Nanobody variants against MoaC from Pyrobaculum aerophilum

The target was MoaC, the probable cyclic pyranopterin monophosphate synthase of Pyrobaculum aerophilum. The site was a lysine-rich surface of loops, strands and helices that also carried acidic residues and tyrosines.

Target sequence: MIVDISKKPDVFRYARASANADVKKCNTAVAAKAATVASRYLPFLHPLPLSATAWCKDGKFYVEGIAHWQTGVEMDVLFGVLVGLLGSGAVKIENLRVEIKQKQTTPPIIENVNTSEAPITREGDLVASAYGRMKVVNLDIVKNPVEKGHPIYAAQTAAALNAKRLCELLGGPCPSVQHFKIEIITSDSVEVRTFIKARDITPAPEALFSAGVALLTIWDMIKKYEKDENGQYPYTYISELHLD

Starting nanobody (VHH) sequence: EVQLVESGGGLVQPGGSLTLSCAASGFTFSSYDLAWYRQAPGKKRELVANINEGGEIVYMKSVKGRFTISRDNAKNSVYLQMNSLRAEDTAVYYCAAEYGEDWIEYWGQGTLVTVSS

The two are predicted to dock like this:
């Protein structure tokens, strides 16, 4: 279910997300673009007119976004960080989280620092596997249907669909997916493992992307129950996401 | 002026029962999701139960089967029936209202529940 927001007023919505990754050159253009189209990839997001900015500093990749709209933008900027890091050649991503989200009647101030693109390298093995782990407060809720649907089944479907769609965001040649498998386990956290076989070019970025999309889909479906009393996510984040 | 007013808190023995009520005014009650949160001393505020505008319910694991959330849109009220109470249920209980995918838009002042022999 896409939640009914038809009676919510437009207010300024701000969010900033970040992750740690060791990349040589940041693809901030891809990150900003991806954030603006995140609702096309995360199945339960409302479309909105997002303005987004991305930057790197001290081993961290950041995306922030603003919309004058009915819904928050935290999932959109998280998606922007994920795609931006994959477009920067990241093979290991840590602590993908919402640093802050805000709702206000006046426009927030954003410093514009749009810097660069980096081409993604498509050399590597034609078989790839990725692992991701997400910390959540309400692990039991992940195991059961919620108002949006069943988080695990929705994440499996979203991941499979998105395994074929990363190149829409990054450009260049697309791997032809020959096999996709995903396993989601709820232990003391939400763990995901993806496995992809592809023809001609490596699907390593797609293994990471599909794992990240699975976790972000679960997060979006449960986020109502993960927020603290101030609307923040102090205990909900993707702690690791890496190639095997 | 939006108001959420909790009532029904008090002292109860382990294994006992208690009903919390929350009366709402100042907004379109039937369009909002309603929730109960609680905060024990030295702990962070946590969700207990949520009921959306369509009547769909989510419970935390620790209270499932013992607590029942309900809403009465005609009376602008949300309830928490608490049965088989335990010492760990001791907390300040807060009524909360949220519209859509936002964070909690309105909070009540809280009502204290103490489970002690």
């Amino acid at each position: 279910m896409i939640v009914d927001i038809s009676k919510k007023p437009d207010v300024f919505r701000y969010a900033r997300a970040s992750a740690n990754a060791d990349v040589k050159k940041c693809n901030t253009a891809v990150a900003a673009k991806a954030a603006t189209v995140a609702s096309r990839y995360l199945p339960f997001l409302h479309p909105l007119p997002l303005s987004a900015t991305a930057w790197c500093k001290d081993g961290k990749f950041y995306v922030e976004g603003i919309a004058h709209w009915q819904t928050g933008v935290e999932m959109d900027v998280l998606f922007g960080v994920l795609v931006g890091l994959l477009g920067s050649g990241a093979v290991k991503i840590e602590n993908l989280r919402v640093e802050i989200k805000q709702k206000q009647t006046t426009p927030p101030i954003i410093e514009n620092v749009n810097t660069s693109e980096a081409p993604i390298t498509r050399e590597g093995d034609l078989v790839a596997s990725a692992y991701g782990r997400m910390k959540v407060v309400n692990l039991d809720i992940v195991k059961n249907p919620v108002e949006k649907g069943h988080p695990i089944y929705a994440a499996q479907t979203a991941a499979a669909l998105n395994a074929k769609r990363l190149c829409e965001l990054l450009g260049g040649p697309c791997p032809s997916v020959q096999h996709f498998k995903i396993e989601i386990i709820t232990s003391d956290s939400v763990e995901v493992r993806t496995f992809i076989k592809a023809r001609d070019i490596t699907p390593a970025p797609e293994a990471l992307f599909s794992a990240g999309v699975a976790l972000l889909t679960i997060w979006d479906m449960i986020k109502k129950y993960e927020k603290d009393e101030n609307g923040q996510y102090p205990y909900t984040y993707i702690s690791e996401l890496h190639l095997d | 002026e939006v108001q959420l007013v909790e009532s029904g808190g008090g002292l109860v023995q382990p294994g006992g029962s208690l009903t919390l009520s929350c009366a709402a005014s100042g907004f379109t009650f039937s369009s909002y999701d309603l929730a109960w949160y609680r905060q024990a001393p030295g702990k962070k505020r946590e969700l207990v139960a949520n009921i959306n505008e369509g009547g769909e319910i989510v419970y935390m694991k620790s209270v499932k089967g013992r607590f029942t959330i309900s809403r009465d849109n005609a009376k602008n009220s949300v309830y928490l029936q608490m049965n088989s109470l335990r010492a760990e249920d001791t907390a300040v209980y807060y009524c909360a209202a949220e519209y859509g995918e936002d964070w909690i838009e309105y909070w009540g002042q809280g009502t204290l529940v103490t489970v002690s022999s």

All structures and binding outcomes here were computed, and none was measured. Residues are numbered sequentially along each chain, without an antibody numbering scheme. Each variant was made from and compared with the reference, the best design up to that point, initially the starting nanobody.

The CDR3 mutation Trp103Asn in the binder left predicted binding about as it was. The tryptophan had rested against the target's Lys101, Gln102, Lys103 and Gly231. Asparagine kept only the Gly231 packing but hydrogen-bonded to Lys101, which may have offset the lost surface. The reference was unchanged.

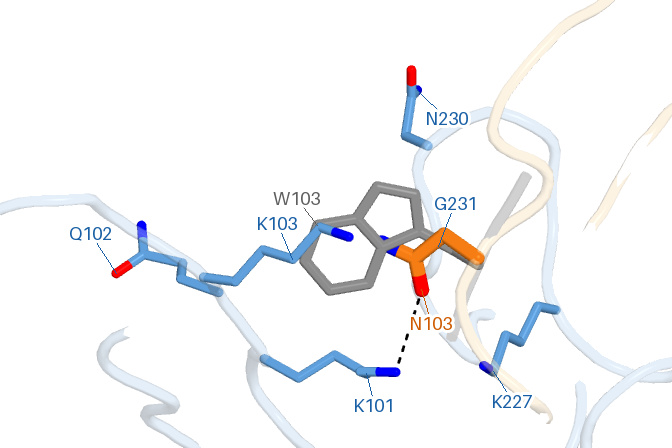
Trp103Asn near target Lys101, Gln102, Lys103 and Gly231, with the old side chain in gray, the new one in orange and target residues in blue. Dashes in these pictures mark polar contacts in a single prediction; the description keeps to bonds found in a majority of the models.

Predicted binding with Trp103Leu held. Leucine lay against target Lys103 and Gly231 without reaching Lys101 or Gln102, suggesting again that the full bulk of tryptophan was dispensable. The mutation was not kept.

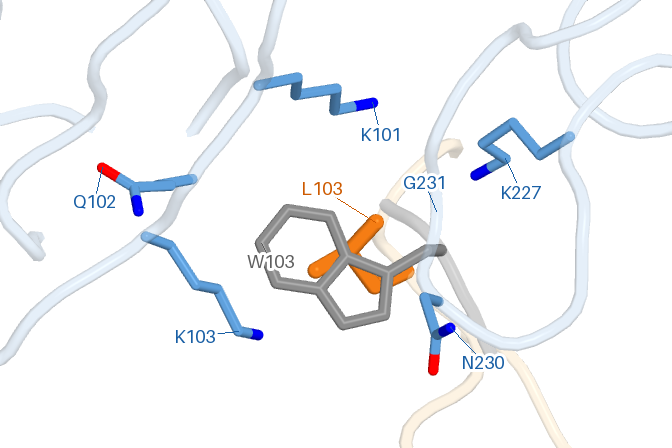
Trp103Leu beside target Lys101, Gln102, Lys103 and Gly231.

Asn50Met in the binder's CDR2, when compared with the reference, produced about equivalent modelled binding. Asparagine had touched Tyr225 on a target helix, whereas methionine touched the adjacent Lys224, and binder Leu47 also lost contact with Tyr225. This looked like an even trade, and Asn50 stayed.

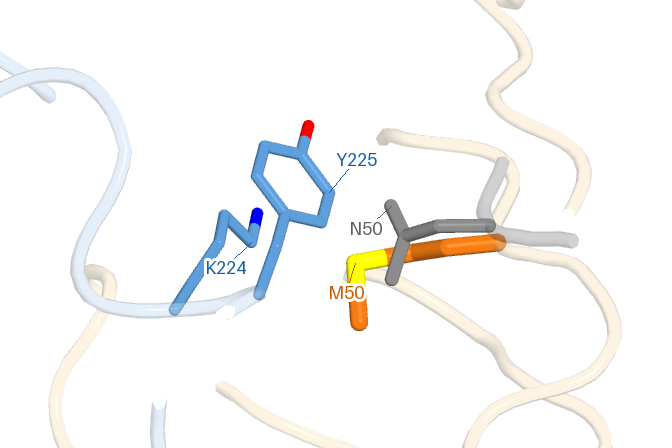
Asn50Met beside target Lys224 and Tyr225.

The aromatic swap Trp103Phe in the binder strengthened predicted binding. Phenylalanine preserved the packing against target Lys101, Gln102, Lys103 and Gly231 and extended it to Asn230. Nearby, binder Asp102 gained a backbone hydrogen bond to target Lys101, and binder Glu105 a salt bridge to target Lys103. The smaller ring may have fitted between strand and loop better than tryptophan while covering more than leucine or asparagine. This variant became the reference.

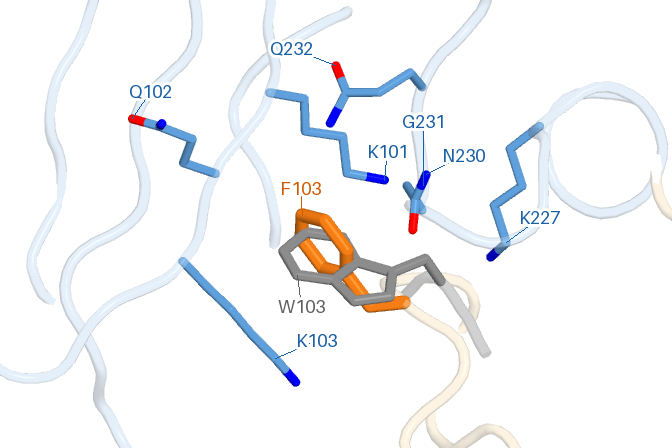
Trp103Phe among target Lys101, Gln102, Lys103, Asn230 and Gly231.

Predicted binding with Asp33Glu, in CDR1, worsened greatly. Aspartate had formed a salt bridge with target Lys224 while lying close to the like-charged Glu147. The variant could not be placed reliably on the target, so its contacts offered no explanation, though a longer acid may have been hard to accommodate there. Asp33 was retained.

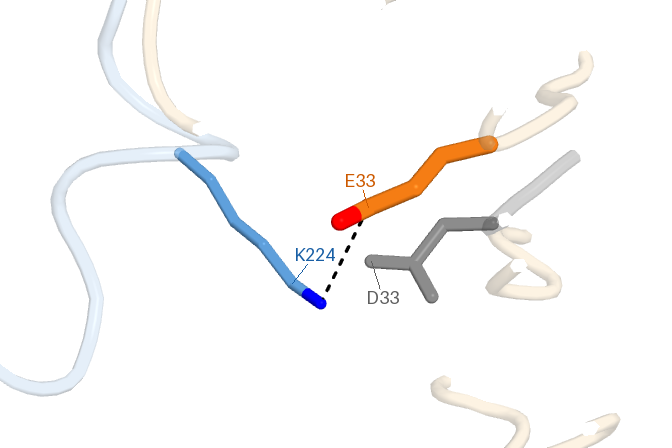
Asp33Glu next to target Lys224.

Glu56Gln in the binder's CDR2, set against the reference, produced tighter computed binding. Glutamate had lain against target Glu147, bringing negative charges together. Glutamine, similar in shape but neutral, kept the contact and presumably relieved the repulsion. Although binder Lys44 lost its hydrogen bond to target Tyr235, the mutation was carried forward.

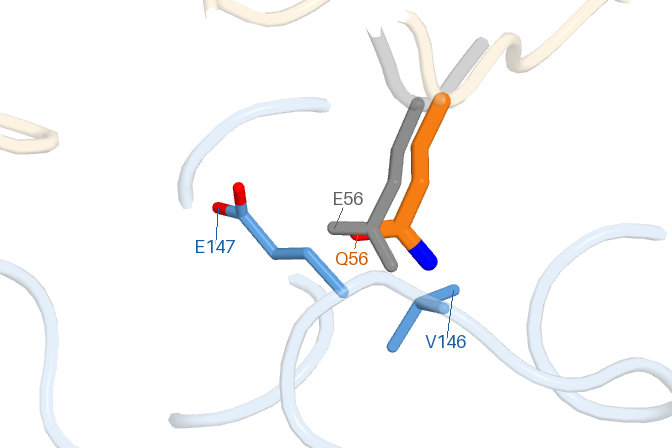
Glu56Gln beside target Val146 and Glu147.

The CDR2 mutation Asn50Trp greatly strengthened predicted binding. Tryptophan lay against both target Lys224 and Tyr225, where asparagine had reached only the tyrosine and methionine only the lysine. A broad ring can cover a lysine's hydrocarbon stem and an aromatic neighbour together, which probably explained the gain. Binder Glu101 also came into contact with Lys224, and this variant became the reference.

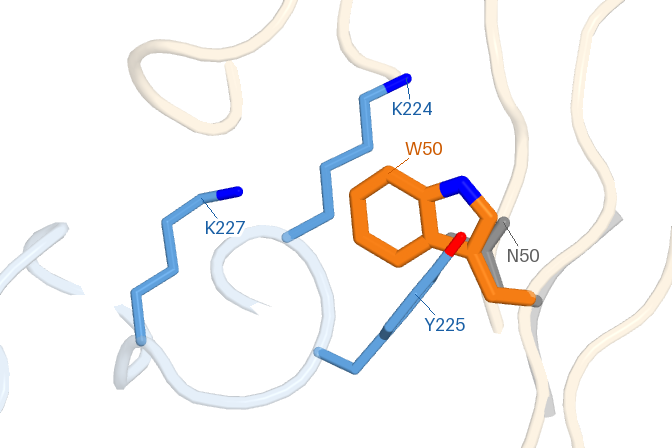
Asn50Trp with target Lys224, Tyr225 and Lys227.

Modelled binding with Glu105Gln, in CDR3, worsened sharply. In the reference, this glutamate formed a salt bridge with target Lys8, which a neutral amide could not reproduce. No dependable model of the new complex emerged, so the role of the lost charge remained an inference. The variant was dropped.

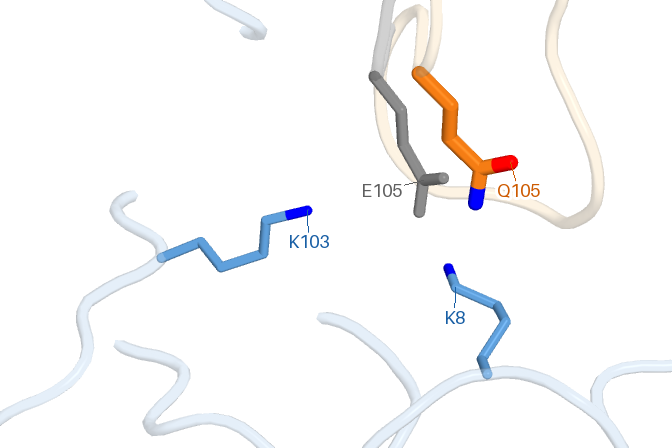
Glu105Gln near target Lys8 and Lys103.

Glu105Ser in the binder, when compared with the reference, produced far looser predicted binding. Serine lost the salt bridge to target Lys8 and made no lasting contact of its own. New interactions elsewhere, including a salt bridge from binder Asp102 to target Lys103, apparently did not compensate. Both neutral replacements thus pointed to a need for negative charge here, and the reference stood.

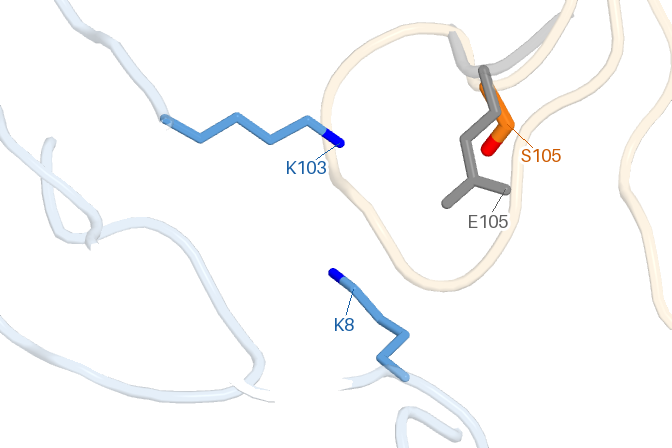
Glu105Ser near target Lys8 and Lys103.

The CDR2 mutation Gln56Arg greatly weakened predicted binding. Arginine kept glutamine's contact with target Glu147 and also touched Val146, but formed no salt bridge despite its complementary charge. Binder Asn52 lost its hydrogen bond to Glu147, and binder Glu101 its packing against target Lys224. The longer side chain may have disturbed these contacts at a cost that new CDR3 salt bridges could not repay. Gln56 stayed.

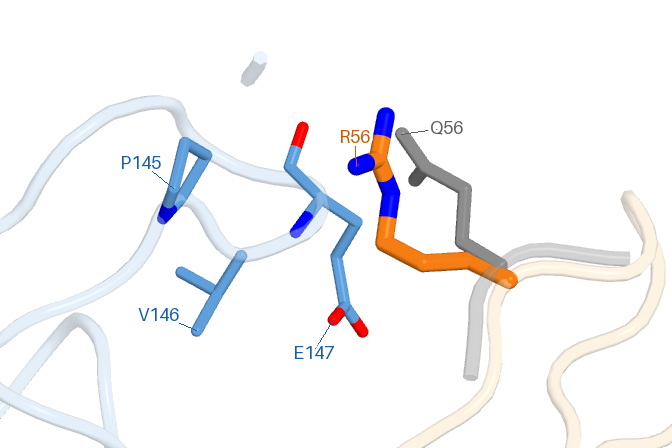
Gln56Arg beside target Pro145, Val146 and Glu147.

Computed binding with Glu105Asp improved slightly. Aspartate kept the salt bridge to target Lys8, consistent with the importance of the charge. The contacts were otherwise unchanged and did not explain the small advantage. The mutation entered the reference.

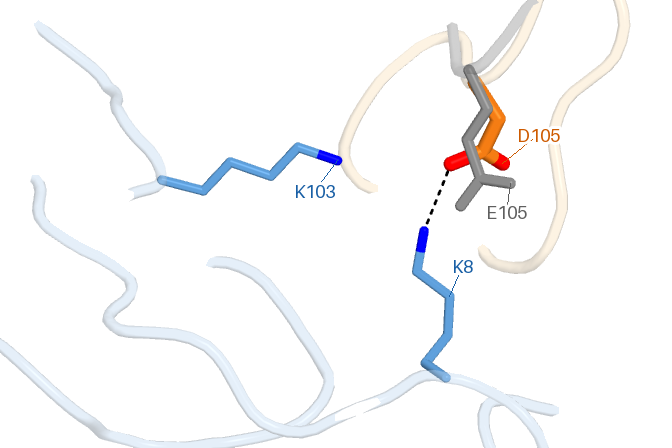
Glu105Asp near target Lys8 and Lys103.

Tyr59Gln in the binder's CDR2, relative to the reference, produced roughly equivalent predicted binding. Tyrosine had only grazed target Ile141, and glutamine made no persistent contact, so the position appeared peripheral. The mutation was not kept.

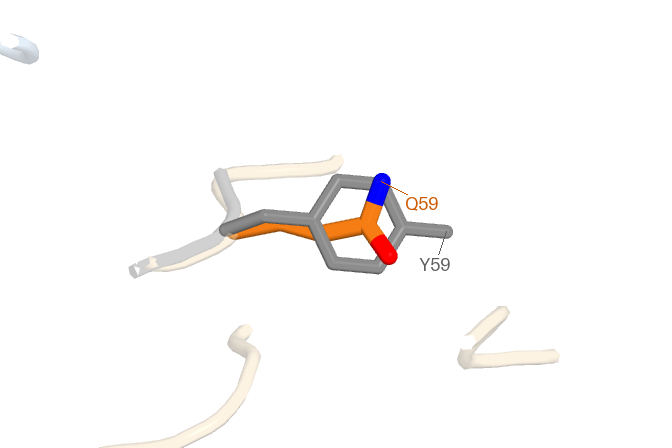
Tyr59Gln, with no target residue near enough to be drawn.

The CDR3 mutation Glu101Asp left modelled binding essentially as it was. Both acids packed against target Val3, Lys223 and Lys224, paired with Lys148 and lay near the like-charged Asp220. Aspartate added a salt bridge to Lys223, while binder Lys64 lost its bridge to target Asp140, perhaps cancelling the benefit. Glu101 remained.

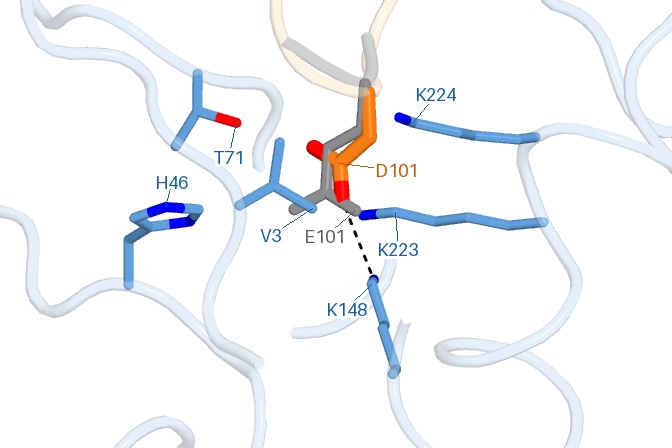
Glu101Asp among target Val3, Lys148, Lys223 and Lys224.

Predicted binding with Asp102Thr, also in CDR3, held. Threonine gave up aspartate's salt bridges to target Lys8 and Arg13, kept the backbone hydrogen bond to Lys101 and settled against Gly72. Charge therefore seemed less important here than at binder position 105, although both acids had engaged the same lysine. The reference did not change.

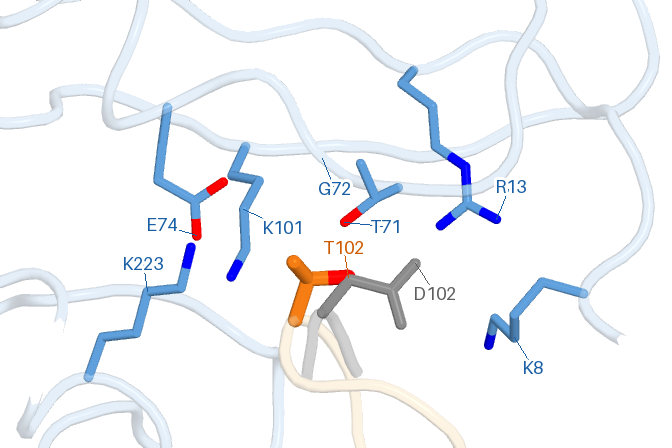
Asp102Thr among target Lys8, Arg13, Gly72 and Lys101.

The best design overall was Asn50Trp+Glu56Gln+Trp103Phe+Glu105Asp, which had a confidently modelled interface and was predicted to bind far better than the starting nanobody.

Final sequence: EVQLVESGGGLVQPGGSLTLSCAASGFTFSSYDLAWYRQAPGKKRELVAWINEGGQIVYMKSVKGRFTISRDNAKNSVYLQMNSLRAEDTAVYYCAAEYGEDFIDYWGQGTLVTVSS

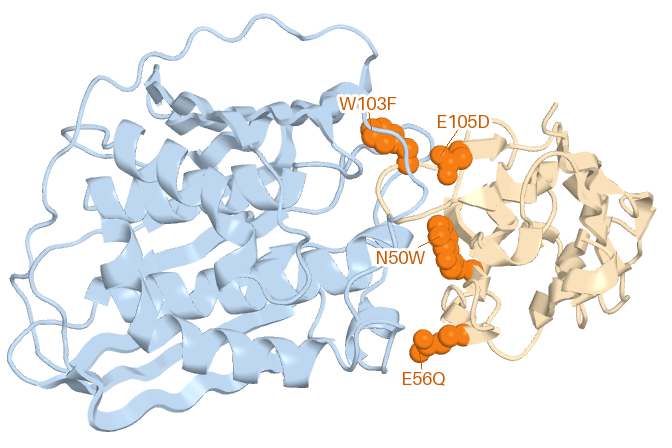
The whole final complex, with the target in pale blue, the binder in pale orange and the side chains of Asn50Trp+Glu56Gln+Trp103Phe+Glu105Asp as orange spheres.

Overall, the predictions favored a binder that combined aromatic packing with well-placed acids. They preferred tryptophan at binder position 50, spanning target Lys224 and Tyr225, and phenylalanine at 103, between the target's Lys101 to Lys103 strand and the loop bearing Asn230 and Gly231. They also favored aspartate at 33 facing target Lys224, neutral glutamine at 56 beside target Glu147, and an acid at 105 facing target Lys8, with aspartate slightly ahead. Binder Tyr99 lay along target Asp4, Ile5, Lys7 and Lys8 but was never varied, while positions 59, 101 and 102 each tolerated the substitution tried. The choices to avoid, by these predictions, were removing the charge at 105, lengthening the acid at 33, and placing glutamate or especially arginine at 56.